The target is UPF0346 protein LRC_09710 from Lactobacillaceae.

Target sequence: MMVKGTMTFYAFLMTLRNPDENTEMATFANAAFYDLAFPKQSIDHDEISDYLELEAGYVSSMTVFDDAWQLYLDKNA

Starting minibinder sequence: SVLTEAEREQATAARKPVKALLPRVIAEVVEAMGLGDGEEGEARRLREAKRILKQLSPIWKLAKQGRLEEAKRQLVEFGRRAKAEARQ

Backbone model:
Amino acid sequence: MMVKGTMTFYAFLMTLRNPDENTEMATFANAAFYDLAFPKQSIDHDEISDYLELEAGYVSSMTVFDDAWQLYLDKNA
Amino acid sequence: SVLTEAEREQATAARKPVKALLPRVIAEVVEAMGLGDGEEGEARRLREAKRILKQLSPIWKLAKQGRLEEAKRQLVEFGRRAKAEARQ
Repeated sequence: MMVKGTMTFYAFLMTLRNPDENTEMATFANAAFYDLAFPKQSIDHDEISDYLELEAGYVSSMTVFDDAWQLYLDKNA
Repeated sequence: SVLTEAEREQATAARKPVKALLPRVIAEVVEAMGLGDGEEGEARRLREAKRILKQLSPIWKLAKQGRLEEAKRQLVEFGRRAKAEARQ
């Protein structure tokens, strides 16, 4: 069970957004900003992971998502 | 568990054949349903494609667990049954 009262993964990901930065993480965050279908309210790792791998198409590698998710968990610890 | 980046990427690459089969199976089932033309037909196709993708979730879970041959077999069987049902 995740720690209660934490921000959603999408909200966290938007804090990593930098339109001028070319890192894979910033590129992911910037693309997700424009993705109207992103499951923004989800707190379910598997739901978001499946969405990104099967439906989104803009993530350069699922490792980028895995790293972002670990950062999200670290911030919520 | 703690996997290296290379191990995570290799696992993702290994399941790509199953990932590639998903849209093909979905498209075949949706086509068999005969959902009509125009904007309304397109809307129905999108709704059914999303519903079918959700039904495939257990099979995709097998692929994520590395059970690739089992995932492929179940996906092919799902497609056969779903197309048969859609045509009846």

All structures and binding effects described here are computed predictions, not experimental measurements.

The first design changes the binder's Glu5 to Arg, on helix 1, and relative to the starting sequence it is predicted to favor complex formation. The glutamate only rests against the target's Thr63. Arginine keeps that contact and adds a salt bridge to the target's Asp67, so a positive charge probably suits this acidic patch better. This design becomes the parent sequence.

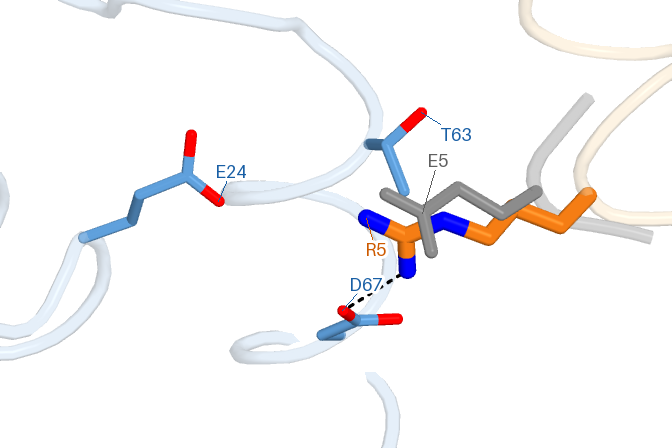
Glu5 to Arg, with the old side chain gray, the new one orange, and the target's Glu24, Thr63 and Asp67 blue. The close-ups each come from a single predicted structure, whose polar contacts are dashed; a bond that most other predictions lack is treated as absent in the text.

Introduced into the binder's helix 2, Lys64 to Asn is a large setback for predicted binding. Lysine forms a salt bridge with the target's Asp50, which a short, neutral amide cannot replace. The variant cannot be placed reliably on the target, so blaming the lost bridge is an inference. Lys64 stays.

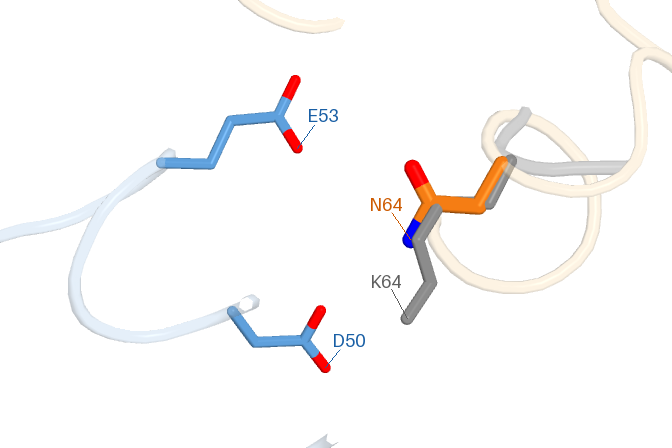
Lys64 to Asn, overlaid on the parent's pose, with the target's Asp50 and Glu53.

After Arg15 to Phe on helix 1, the binder is expected to hold the target far more loosely than the parent sequence does. Arginine pairs with the target's Glu53, and an uncharged ring presumably makes a poor partner for that carboxylate. Again no dependable bound arrangement emerges, and the change is dropped.

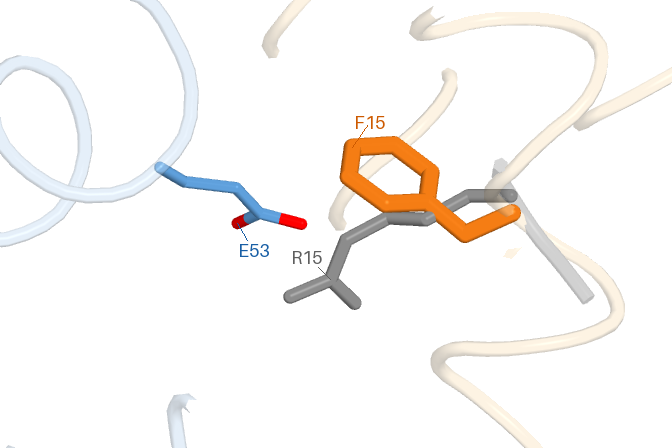
Arg15 to Phe, overlaid on the parent's pose, with the target's Glu53.

Pro23 to His, further along helix 1, gives a better predicted binder than the parent sequence. Proline has no lasting contact with the target, whereas histidine hydrogen-bonds to the backbone of the target's Leu54. The binder's Leu22 stops packing against that leucine, but the new bond, perhaps helped by removing a proline from a helix, seems to outweigh the loss. His23 is carried forward.

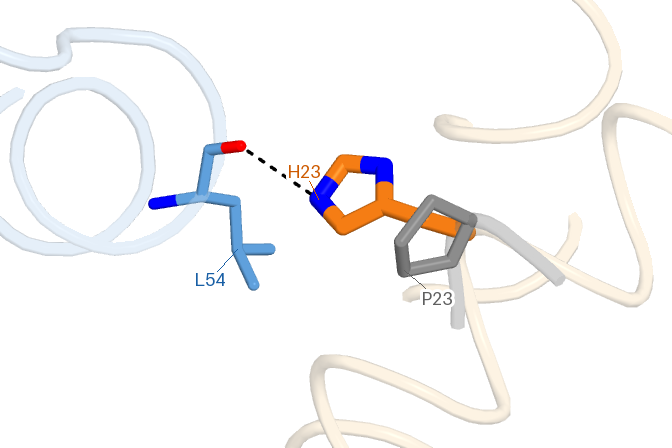
Pro23 to His beside the target's Leu54.

With Leu53 to His on the binder's helix 2, computed binding is down against the parent sequence. Leucine lies against the target's Glu55, while histidine shifts to the target's Leu54. The binder's Lys19 gains contact there too, but its Lys50 loses a salt bridge to the target's Glu55 and its Trp60 loses a hydrogen bond to the target's Asp50. Those losses may be the cost, and the leucine stays.

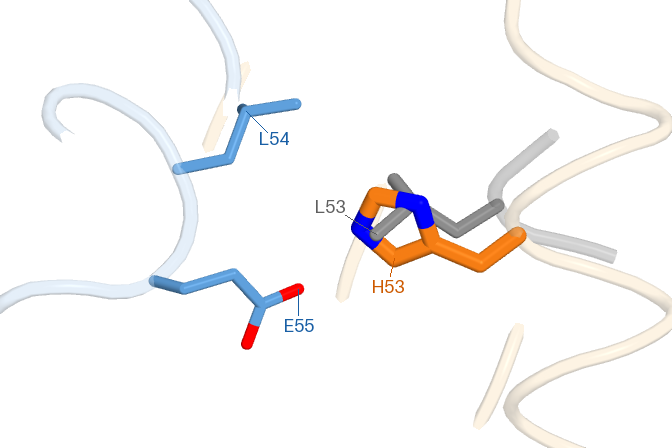
The binder's Leu53 to His, with the target's Leu54 and Glu55.

Relative to the parent sequence, Lys19 to Arg on helix 1 is predicted to disfavor complex formation. Both side chains are positive, and both hydrogen-bond to the backbone of the target's Glu53, so the contacts do not explain the difference. Lysine is retained.

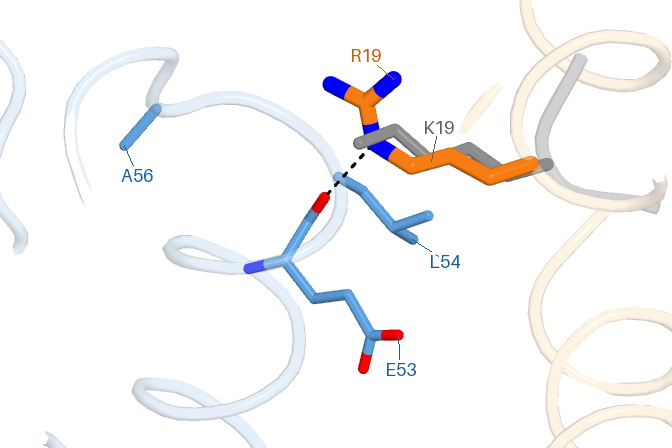
Lys19 to Arg near the target's Glu53, Leu54 and Ala56.

Introduced together on helix 1, Arg15 to Lys and His23 to Asn are a large setback for modelled binding. Lysine still pairs with the target's Glu53, but asparagine only grazes the target's Leu54, giving up the backbone hydrogen bond. The binder also loses Arg5's hydrogen bond to the target's Thr63 and Lys50's bridge to the target's Glu55. The blame cannot be divided between the changes, and neither is kept.

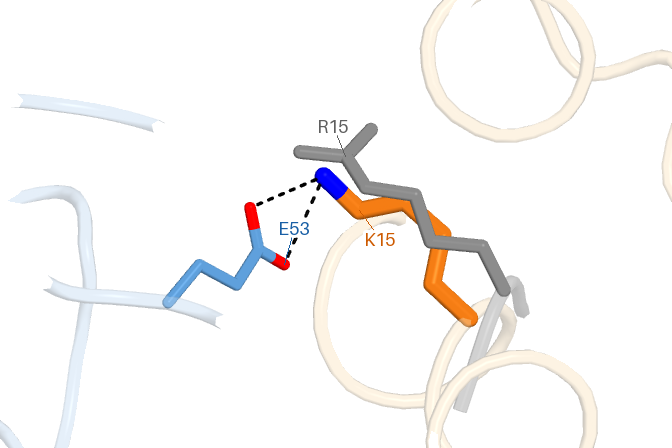
Arg15 to Lys with the target's Glu53.

After Arg8 to Trp on helix 1, the binder is predicted to grip the target more loosely than the parent sequence does. A salt bridge to the target's Asp66 gives way to ring packing across its Met62, Thr63 and Asp66. The binder's Lys19 gains contact with the target's Leu54, but its Arg5 and Glu9 lose their hold on the target's Asp67 and Thr63, respectively. The bulky indole may disturb its neighbors, and it is not adopted.

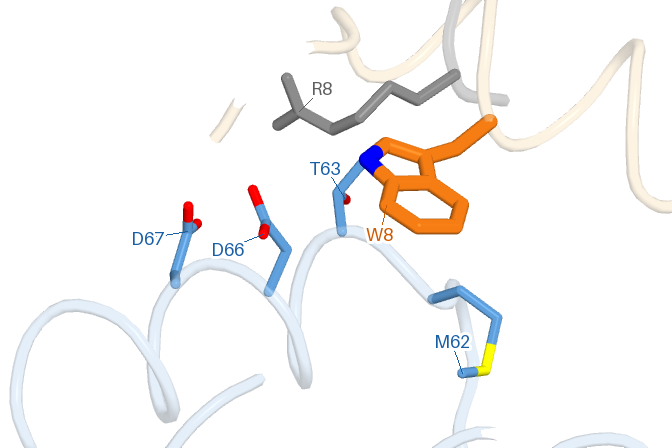
Arg8 to Trp with the target's Met62, Thr63, Asp66 and Asp67.

Trp60 to Phe in helix 2 makes a poorer predicted binder than the parent sequence. Either ring covers the target's Glu53 and Leu54, but phenylalanine lacks the indole NH that bonds to the target's Asp50, a plausible cause. The binder's Lys50 also loses its bridge. New contacts from the binder's Arg8 and Leu53 to the target's Asp67 and Leu54, respectively, apparently fail to compensate, so Trp60 stays.

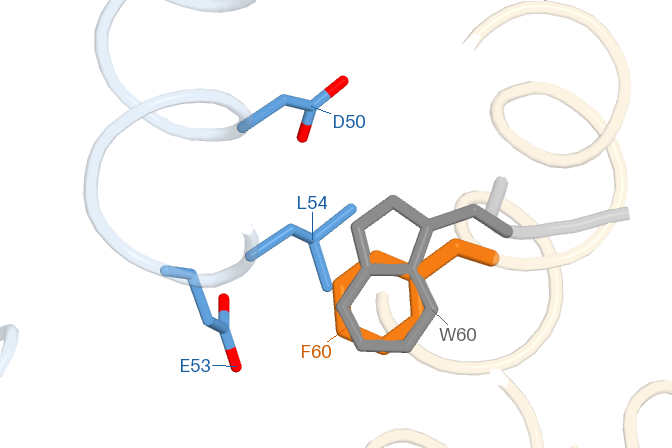
Trp60 to Phe with the target's Asp50, Glu53 and Leu54.

With Leu53 to Phe on the binder, predicted binding falls below that of the parent sequence. As with histidine, packing moves from the target's Glu55 to its Leu54, which the binder's Lys19 now also touches, and the binder's Lys50 loses its bridge. A ring, polar or not, seems to fit here less well than leucine, which remains.

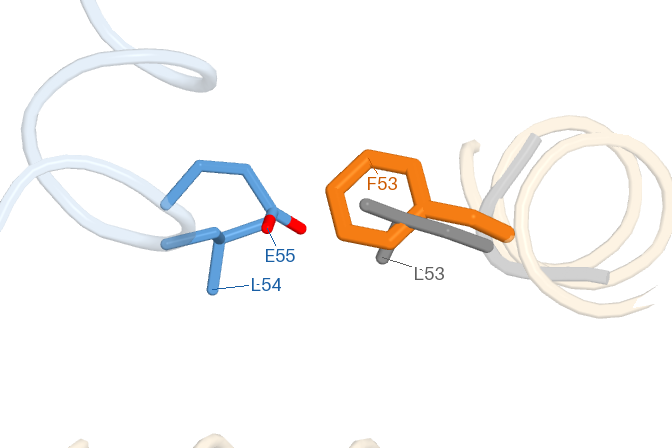
The binder's Leu53 to Phe, with the target's Leu54 and Glu55.

Relative to the parent sequence, Thr12 to Tyr on helix 1 together with Glu85 to Ala on helix 3 is predicted to favor complex formation. Threonine scarcely reaches the target's Glu53 and Met62. Tyrosine spreads over the target's Glu53, Met62, Thr63 and Asp66, and hydrogen-bonds to that aspartate. The binder's Arg8 and Lys19 also gain packing against the target's Asp66 and Leu54, respectively. Position 85 has no persistent target contact either way, so the visible gains center on the tyrosine, though neither change is tested alone. Both are carried forward.

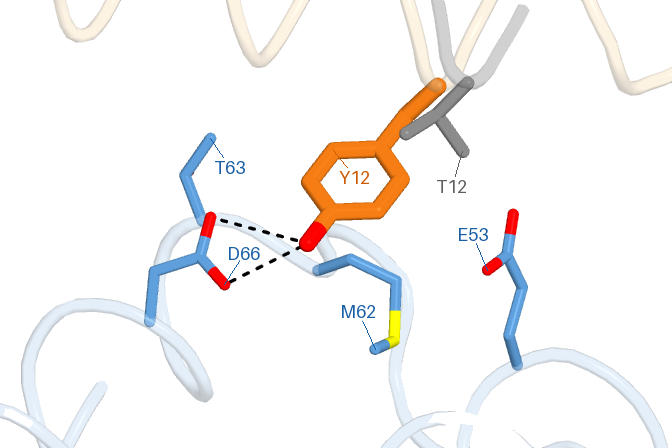
Thr12 to Tyr with the target's Glu53, Met62, Thr63 and Asp66.

Introduced into helix 1, Glu9 to Lys is neutral for predicted binding. Lysine still leans on the target's Thr63 but lacks glutamate's hydrogen bond to it. Either that bond matters little, or a positive charge near an acidic surface offsets its loss. The parent sequence keeps Glu9.

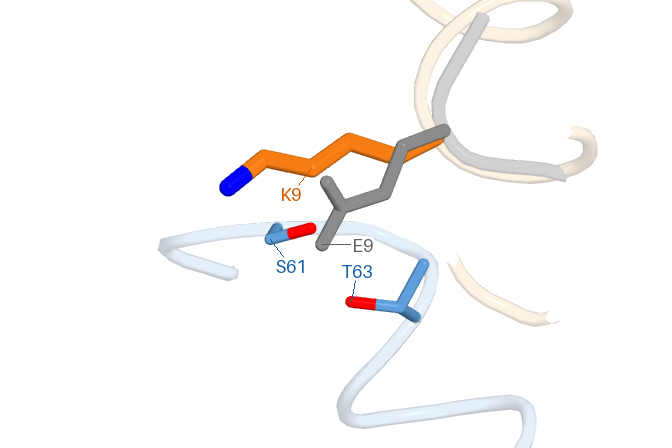
Glu9 to Lys near the target's Ser61 and Thr63.

After Arg8 to Ile, the binder is expected to hold on about as tightly as the parent sequence does. Isoleucine merely brushes the target's Thr63 and Asp66, the salt bridge to that aspartate is gone, and the binder's Arg5 no longer packs against the threonine. The bridge therefore looks dispensable in this background, although Arg8 stays.

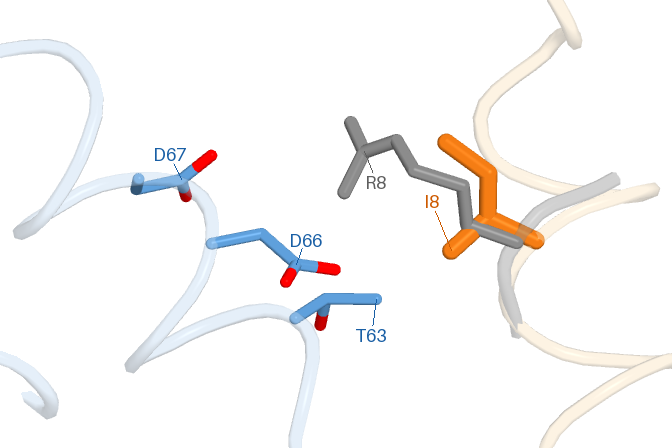
Arg8 to Ile with the target's Thr63, Asp66 and Asp67.

Thr4 to Ser, in a loop of the binder, is predicted to be on par with the parent sequence. Neither small hydroxyl side chain engages the target consistently, which fits the lack of effect. The change is not kept.

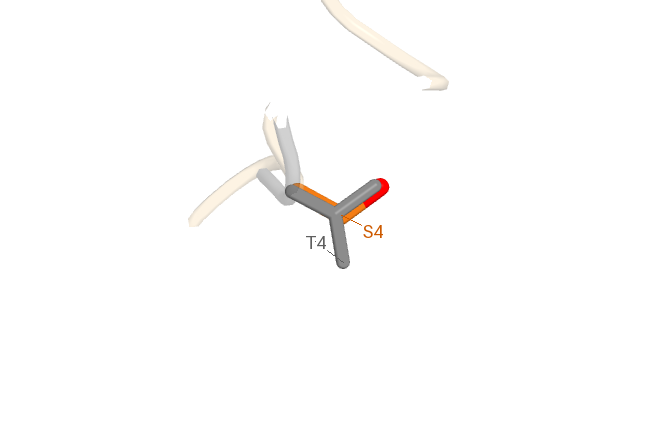
Thr4 to Ser, with no target residue close enough to draw.

With Arg15 to Asp on the binder, computed binding is far below that of the parent sequence. The salt bridge to the target's Glu53 becomes a close approach of negative charges, which presumably repel. The binder's Lys64 also switches from the target's Asp50 to that glutamate, so the disruption reaches helix 2. Arg15 is retained.

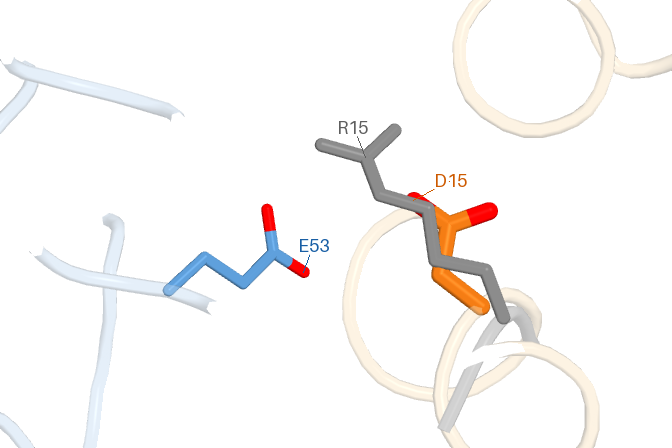
Arg15 to Asp with the target's Glu53.

Relative to the parent sequence, Arg8 to Glu is predicted to disfavor complex formation. A carboxylate now sits by the target's Asp66, where arginine packs and forms a salt bridge. Since isoleucine gives up that bridge at no clear cost, repulsion is the likelier explanation. The change is discarded.

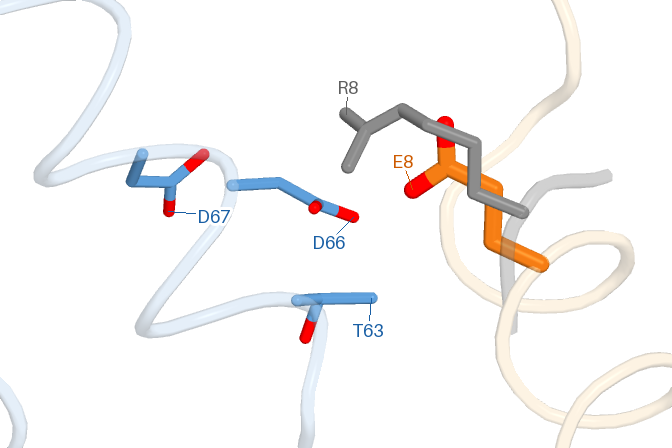
Arg8 to Glu with the target's Thr63, Asp66 and Asp67.

Introduced at the same binder position, Arg8 to His is a setback for modelled binding. Histidine loses the bridge and only skims the target's Thr63 and Asp66. Isoleucine does much the same, so the contacts leave their different outcomes unexplained. Arginine again stays.

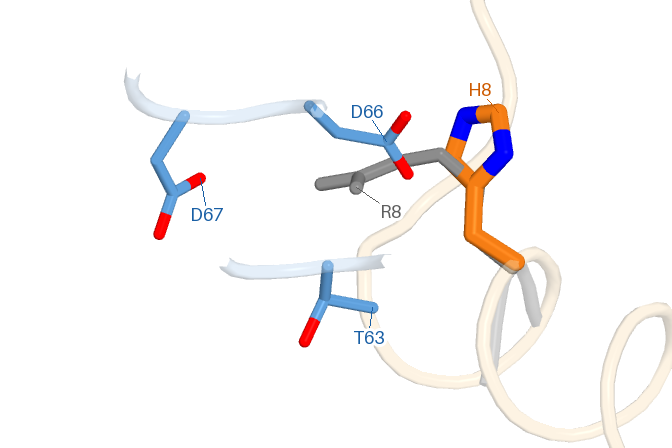
Arg8 to His with the target's Thr63, Asp66 and Asp67.

After Arg5 to Lys and Lys19 to His, the binder's predicted hold is looser than that of the parent sequence. In the parent, Arg5 bridges to the target's Glu24 and Asp67 and both hydrogen-bonds to and packs against its Thr63. Lysine keeps only the packing. His19 preserves the bond to the backbone of the target's Glu53 and the contact with its Leu54. The visible losses are at position 5, but either change could contribute, and both are dropped.

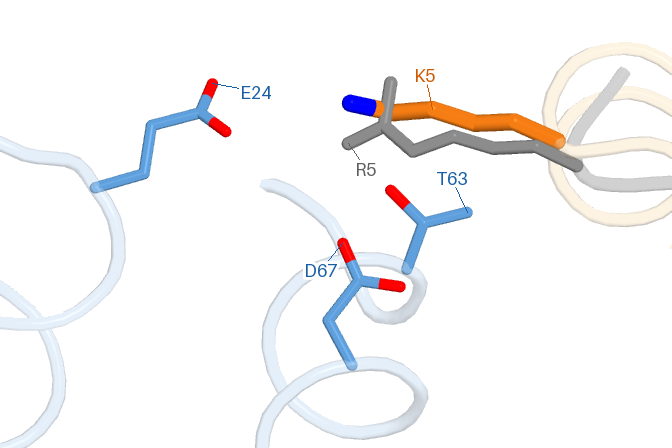
Arg5 to Lys with the target's Glu24, Thr63 and Asp67.

Tyr12 to Trp gives a poorer predicted binder than the parent sequence. The indole still covers the target's Met62, Thr63 and Asp66, but misses its Glu53 and makes no hydrogen bond to the aspartate. The target's Thr63 also loses its hydrogen bond with the binder's Arg5 and its packing with the binder's Glu9. Tyrosine's shape and hydroxyl seem to matter more than ring size, and it stays.

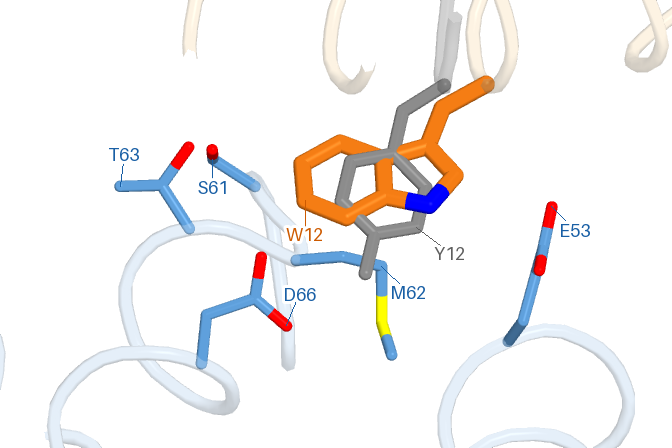
Tyr12 to Trp with the target's Glu53, Ser61, Met62, Thr63 and Asp66.

The best design overall combines Glu5 to Arg, Thr12 to Tyr, Pro23 to His and Glu85 to Ala. It is predicted to bind far better than the start, with a confidently modelled interface.

Final sequence: SVLTRAEREQAYAARKPVKALLHRVIAEVVEAMGLGDGEEGEARRLREAKRILKQLSPIWKLAKQGRLEEAKRQLVEFGRRAKAAARQ

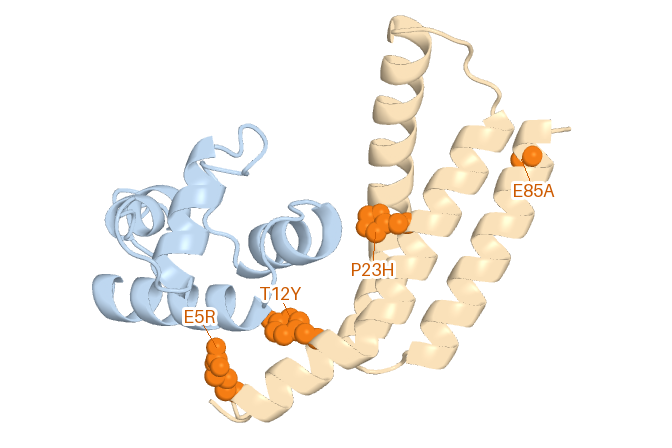
The whole final complex, with the target pale blue, the binder pale orange and side chains that differ from the start as orange spheres.

The predictions favor a binder that meets this acidic, largely helical surface with positive charges and hydrogen-bond donors from helices 1 and 2. The binder's Arg15 and Lys64, paired with the target's Glu53 and Asp50, look the most sensitive to replacement, and arginine at binder position 5 suits the target's Glu24, Thr63 and Asp67. The favored rings also make hydrogen bonds: the binder's Tyr12, His23 and Trp60 reach the target's Asp66, Leu54 backbone and Asp50, respectively. Lysine is preferred at binder position 19, against the backbone of the target's Glu53, and leucine at binder position 53, against the target's Glu55.

On the binder, the predictions tolerate serine at 4, isoleucine at 8 and lysine at 9. They disfavor acidic side chains at 8 and 15, loss of the positive charge at 15 or 64, rings at 8 and 53, and even seemingly conservative changes such as Lys19 to Arg, Tyr12 to Trp and Trp60 to Phe.